Editing a nanobody against an HTH iclR-type domain-containing protein

The starting design is a 126-residue nanobody whose three binding loops, CDR1, CDR2 and CDR3, rest on a mostly helical patch of its target, an HTH iclR-type domain-containing protein from Candidatus Aenigmatarchaeota archaeon. All structures here, and all verdicts on whether an edit helps or harms binding, are computed rather than measured.

The target sequence is: MGRKKGFDEKKIAAIIEFLYTNQEGVWIRRIARETGMDNHTVTKYIDSLLRPFIEDISLAGESKTMLRVVRLKPFVIEKLAEGRSVQQILKILKLINQPGE

The starting nanobody is: QVQLVESGGGLVQAGDSLRLSCAASGRTFGVLGYGWFRQALGKEREFVAVILLFTNVTYYTDSVKGRFTISRDNAKNTVYLQMNSLKPEDTAVYYCARSRRGVYTGTLYPSEVDYWGQGTQVTVSS

Modelled complex:
């Protein structure tokens, strides 16, 4: 988590915590407002570093609104509730997604 | 039944170090962070430090940055405040605090705390 330059661990924490407390899904705009970030910054984190943790539940290409709604994946919510950190969860997700026989 | 029990307070001299402990017990569902506040005589309770459980990210009030370190031990469900280079201005009752709300702007506010400890006195003499 966060070997990439230009990512702030405090912003990561804020986004993850906000999504954990709003598990049904939230607009990107609301994440930005409540965490004190601009929309572009939130989108950057969600579409890059945080991609493995997050799912889109909006149909942006076919929606009459182009608003993105995102939430934590149910698996991630479960592991956070069990007391795992985001770094531990990322390791688990990498193991599950590895190609194999 | 949630309980937060602080320990480790006492009387020390300026320049000394002290480590506070906060043992948390009871239901932990939805907990996002643990922190420390302090209250000097005749003053309001003020934020000192917080550690966020999902990321281990920490925040500190400016007057303690570089001197105090918050940490936790998951196995013991215990949060620590290591206080180095203590000053008479650090004299206060220190309270452990728990939050089920996120910390987005670098400070945990008293209104966001769902449980407080009983407090432990720290007195720093010149």

Residues are numbered sequentially along each chain, without an antibody numbering scheme. CDR2 supplies most of the interface. Its F54 lies against the target's Y20 and L80 and makes a backbone-to-backbone hydrogen bond with target V86. Nearby, binder L52 meets target E17, while binder T55, V57 and Y59 cover the target's E9, K10, A13 and V86. In CDR1, L32 leans on target Y20. In CDR3, the V103 backbone hydrogen-bonds to target E17, and Y104 sits against target A14, F18 and T35.

What happens with F54L alone? Predicted affinity decreases sharply. Leucine keeps the position hydrophobic but removes the aromatic ring that lies against target Y20 and L80. The variant cannot be placed reliably on the target, so there are no new contacts to inspect. The starting design remains the running best.

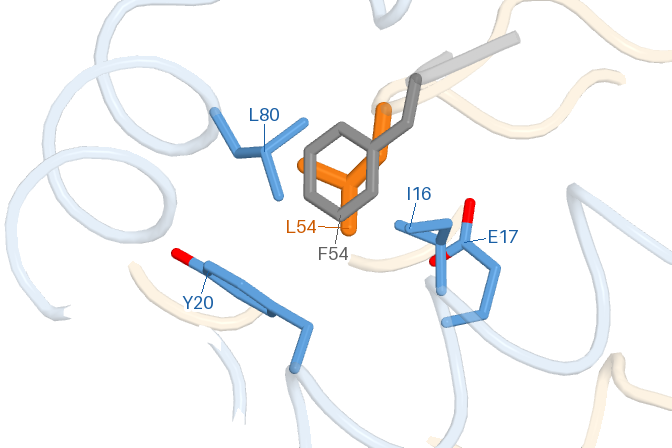
F54L is shown near target I16, E17, Y20 and L80, with the old side chain gray, the new one orange and target residues blue. Throughout, dashed lines are the polar contacts of just the one model drawn; the description keeps to bonds found in a majority of the models.

What if F54L comes with L53R and T107V? This variant is predicted to bind worse than the start. Binder L54 touches target I16, E17, Y20 and L80, and R53 hydrogen-bonds to the target's L80 backbone, where L53 had no lasting contact. Binder position 107 makes no stable contact either way, and Y104 loses target T35. Extra contacts at the edited positions evidently do not guarantee a gain.

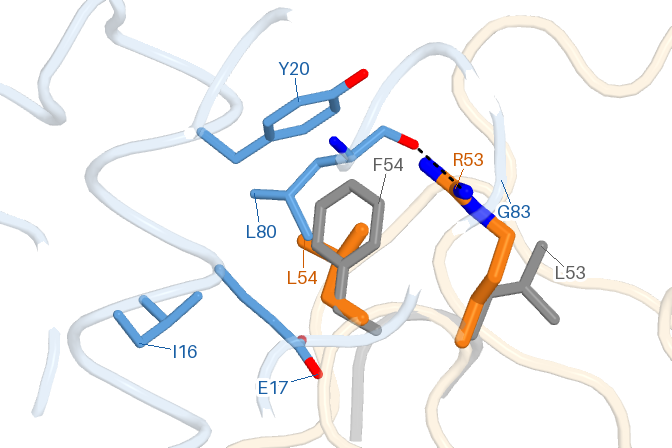
F54L and L53R appear beside target I16, E17, Y20, L80 and G83.

How do L53R and F54L fare alongside G33S? Predicted affinity is far lower than for the start. Binder G33 has no steady hold on the target, and the variant has no dependable binding position, so contacts do not explain the drop.

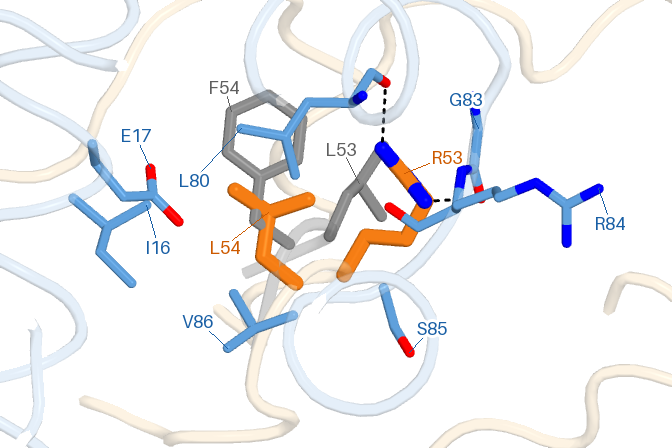
F54L and L53R are drawn with target I16, E17, L80 and G83 through V86.

What comes of combining L52K, T55L and Y59W? Predicted affinity decreases greatly, and the placement becomes uncertain. The original residues touch target E17, A13 and V86, and K10, respectively. A lysine beside acidic E17 looks attractive on paper, but all three replacements are larger and may crowd the helix. No single edit can be blamed.

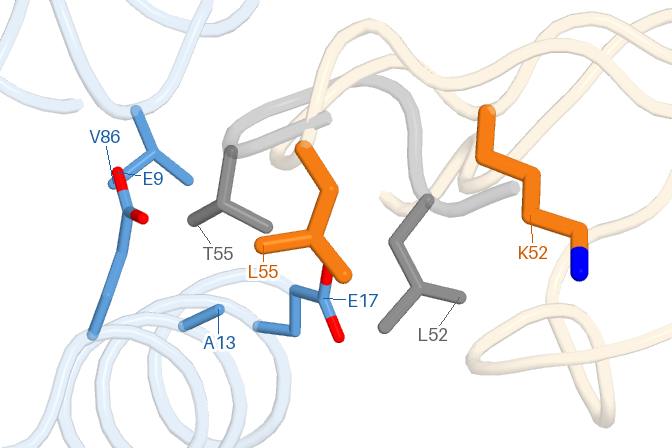
T55L and L52K are shown with target E9, A13, E17 and V86.

How about G30A, L32I and V57E? The variant is predicted to bind much worse, with no convincing docked arrangement. Binder G30 only grazes target Y20, while L32 rests on it. V57E puts a charge against target E9, K10 and A13, where repulsion from E9 might offset attraction to K10, though the edits' effects cannot be separated.

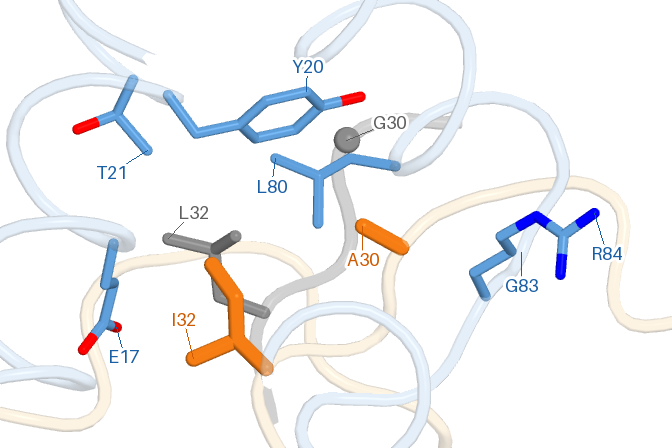
L32I and G30A appear near target E17, Y20, T21 and L80.

What do G30F, Y59D and V103N do together? Predicted affinity is much lower, and no reliable complex emerges. The edits add a bulky ring near target Y20, remove the ring lying on target K10, and alter the residue whose backbone bonds to target E17. Any of these could be costly.

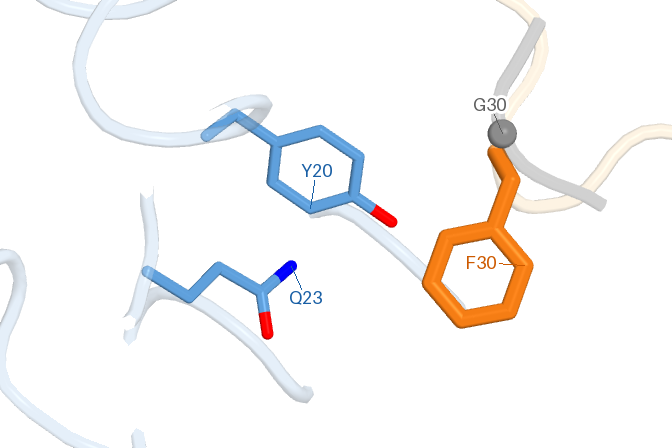
G30F is drawn beside target Y20 and Q23.

What if L53R and F54L are joined by R100D? Predicted affinity increases greatly, and all three edits carry forward in the new running best. Binder R53 hydrogen-bonds to the backbone of target L80 and G83, a job suited to arginine's long reach and multiple donors. Binder L54 fits against target I16, E17, Y20 and L80 and keeps the backbone bond to V86. Binder T55 gains contact with target I16, and both T55 and N56 now hydrogen-bond to target Q87, although Y104 lets go of target A14.

Binder R100 only brushed target T21, and D100 makes no stable contact. Since the same CDR2 pair fares poorly with other partners, D100 may help indirectly, perhaps through loop shape or overall charge.

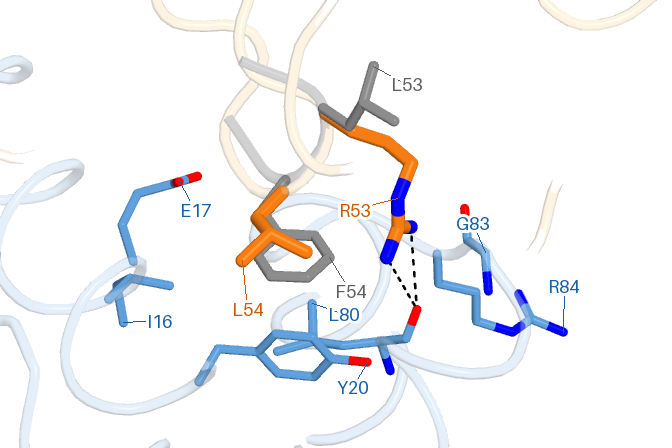
F54L and L53R are shown among target I16, E17, Y20, L80, G83 and R84.

How does this design respond to L32R, L54I and G102S? It is predicted to bind far worse. Binder R32 trades packing on target Y20 for a salt bridge with E17 and hydrogen bonds to the E17 backbone and T21, which binder S102 also bonds to. Meanwhile, binder I54 loses target I16 and the V86 backbone bond, R53 loses its bond to target G83, and T55 loses target V86 and Q87. The new polar contacts seem not to make up for a loosened CDR2.

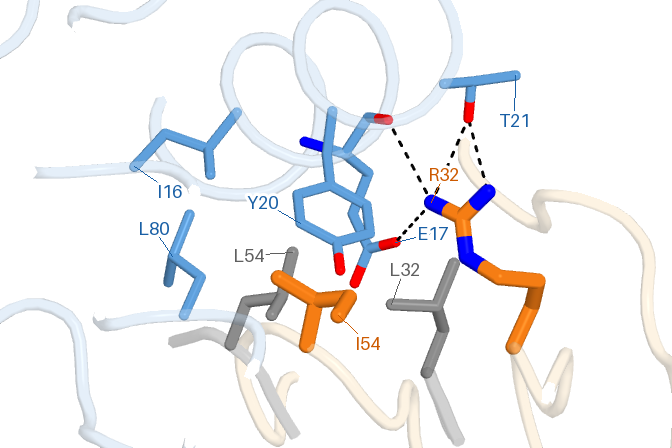
L54I and L32R appear with target I16, E17, Y20, T21 and L80.

What does G102N do by itself? Predicted affinity decreases. Where glycine only skims target E17 and T21, asparagine lies against E17 and hydrogen-bonds to its backbone and to T21. However, the bond from binder V103's backbone to target E17 disappears, suggesting that the existing loop geometry is worth more than the added bonds.

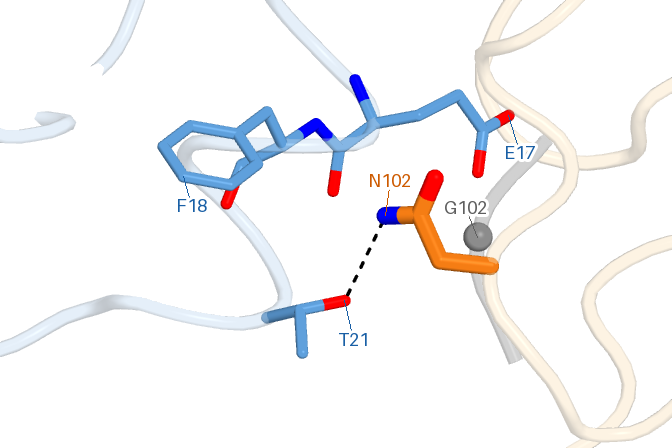
G102N is shown next to target E17, F18 and T21.

What follows from L52S, L54Y and Y104I? Predicted affinity is far lower, and the nanobody has no well-defined position. Serine offers target E17 less surface, tyrosine brings a bulky ring to the patch around target I16 and L80, and isoleucine cannot make the side-chain hydrogen bond to target T21 that Y104 has in the running best. Each is a plausible cost.

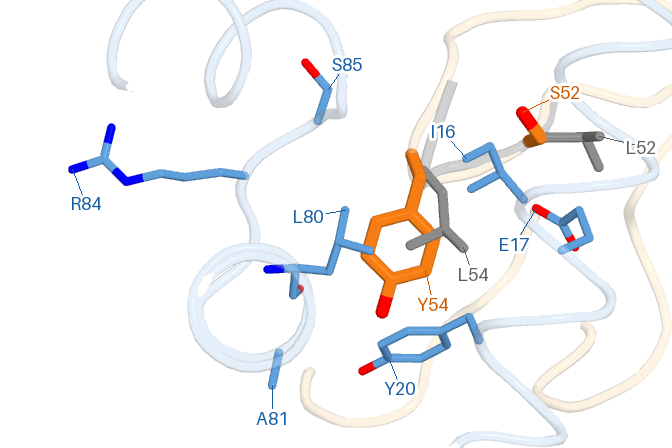
L54Y and L52S are overlaid on the earlier design's pose, near target I16, E17, Y20 and L80.

How does L32V fare alone? It is predicted to bind much worse, without a trustworthy placement. Valine is shorter than leucine and branches closer to the backbone, so it may fail to reach target Y20 as L32 does.

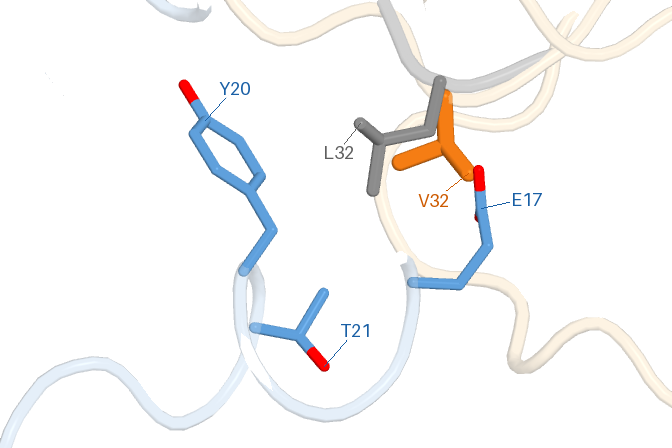
L32V is laid onto the earlier design's pose, beside target E17, Y20 and T21.

What about T55M, G102S and V103Q? Predicted affinity decreases steeply, leaving the bound arrangement unresolved. Compact binder T55 nestles among target A13, I16 and V86, where a long methionine may not fit. The other edits could disturb the CDR3 backbone that bonds to target E17, so the cause stays open.

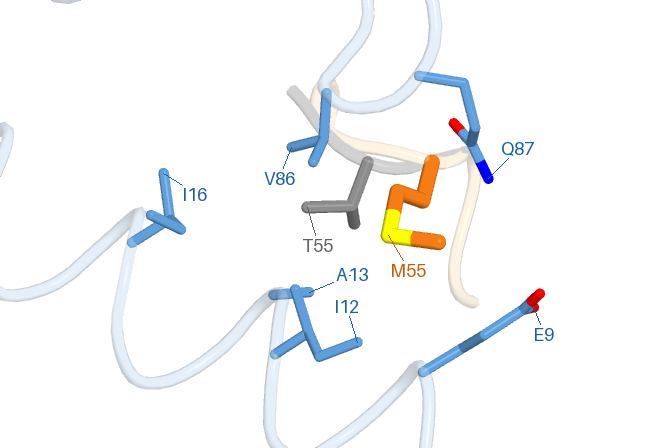
T55M is drawn among target E9, I12, A13, I16, V86 and Q87.

What is the effect of R53Y? Predicted affinity is much lower, and the variant cannot be docked with confidence. Tyrosine's rigid ring and single hydroxyl probably cannot reproduce arginine's hydrogen bonds to the backbone of target L80 and G83.

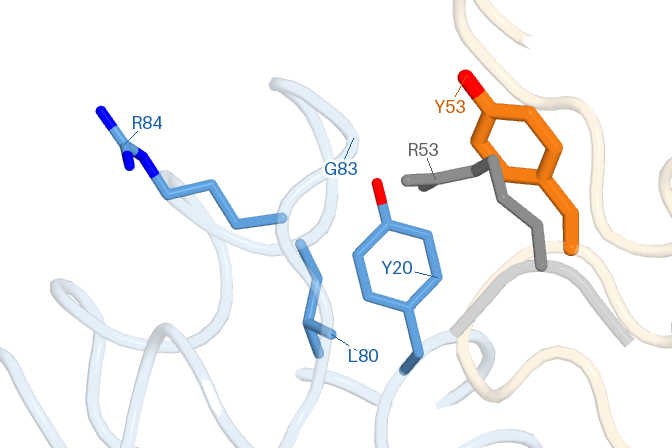
R53Y appears beside target Y20, L80, G83 and R84.

Where does L52V lead? The variant is predicted to bind far worse, and its position on the target is unclear. Binder L52 lies against target E17, whose side chain has a nonpolar stem despite its charged tip. Valine may be too short to preserve that fit.

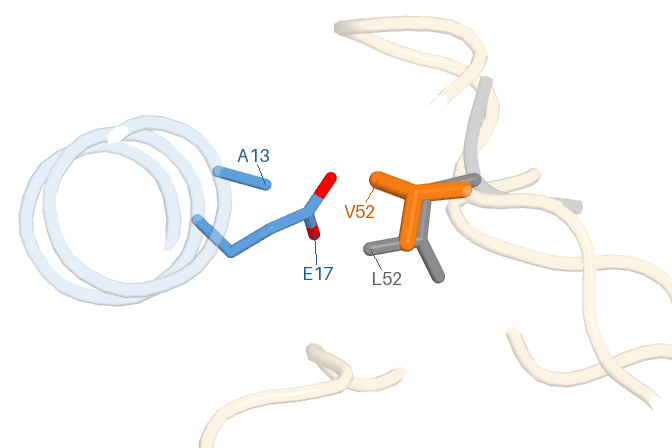
L52V is shown with target A13 and E17.

What does G33S do on its own? Predicted affinity increases, and the edit joins the running best. Neither glycine nor serine holds a contact with the target, so the interface offers no direct explanation, though serine may restrain CDR1. This variant also differs from the earlier G33S, L53R and F54L variant only by R100D, which isolates a large predicted benefit from D100 in this setting.

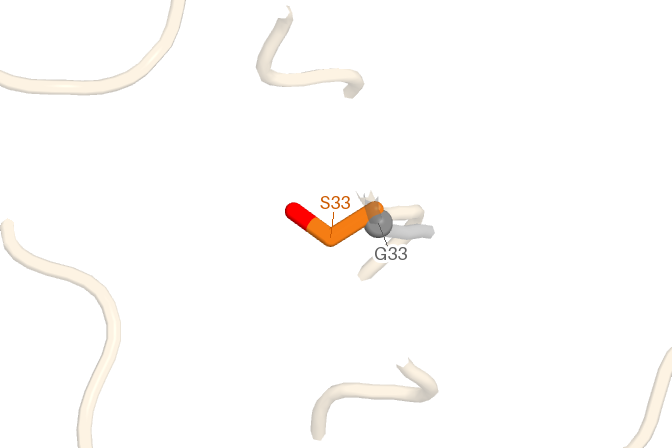
G33S is shown with no target residue close enough to draw.

How do L52F, V57I and Y104T work out? Predicted affinity decreases sharply, with no credible complex to examine. The first two edits add bulk against the target helix carrying E9, K10, A13 and E17, while the third removes the ring that lies on target E17 and F18 and bonds to T21. Crowding, lost packing or both may be responsible.

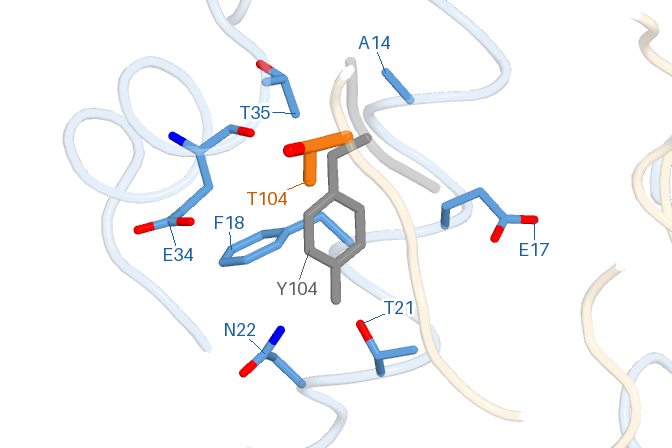
Y104T is overlaid on the earlier design's pose, near target A14, E17, F18, T21 and T35.

The best design overall carries G33S, L53R, F54L and R100D. It is predicted to bind far better than the start, with a confidently modelled interface.

Its sequence is: QVQLVESGGGLVQAGDSLRLSCAASGRTFGVLSYGWFRQALGKEREFVAVILRLTNVTYYTDSVKGRFTISRDNAKNTVYLQMNSLKPEDTAVYYCARSDRGVYTGTLYPSEVDYWGQGTQVTVSS

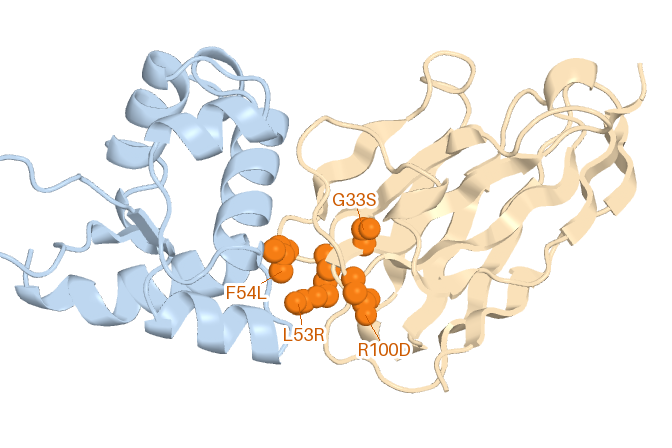
The whole final complex shows the target in pale blue and the binder in pale orange, with side chains that differ from the start as orange spheres.

Against this target, the predictions favor an interface carried by CDR2. That means arginine at binder position 53 to reach the target's L80 backbone, leucine at 54 to fit against target I16, E17, Y20 and L80 while its backbone pairs with V86, and a compact threonine at 55 beside target A13, I16 and V86. Binder V57 and Y59 cover the area around target K10, and leucines at 32 and 52 meet target Y20 and E17. CDR3 adds the V103 backbone bond to target E17 and an aromatic Y104 against target F18, although 55, 57, 59, 103 and 104 are only ever edited in combinations.

Context matters too: the R53 and L54 pair is favored here only with D100, and S33 adds a further predicted gain, though neither helper steadily touches the target. The predictions argue against shortening L32 or L52 to valine, swapping R53 for tyrosine, or adding polar contacts around target E17 and T21 at the expense of existing backbone hydrogen bonds.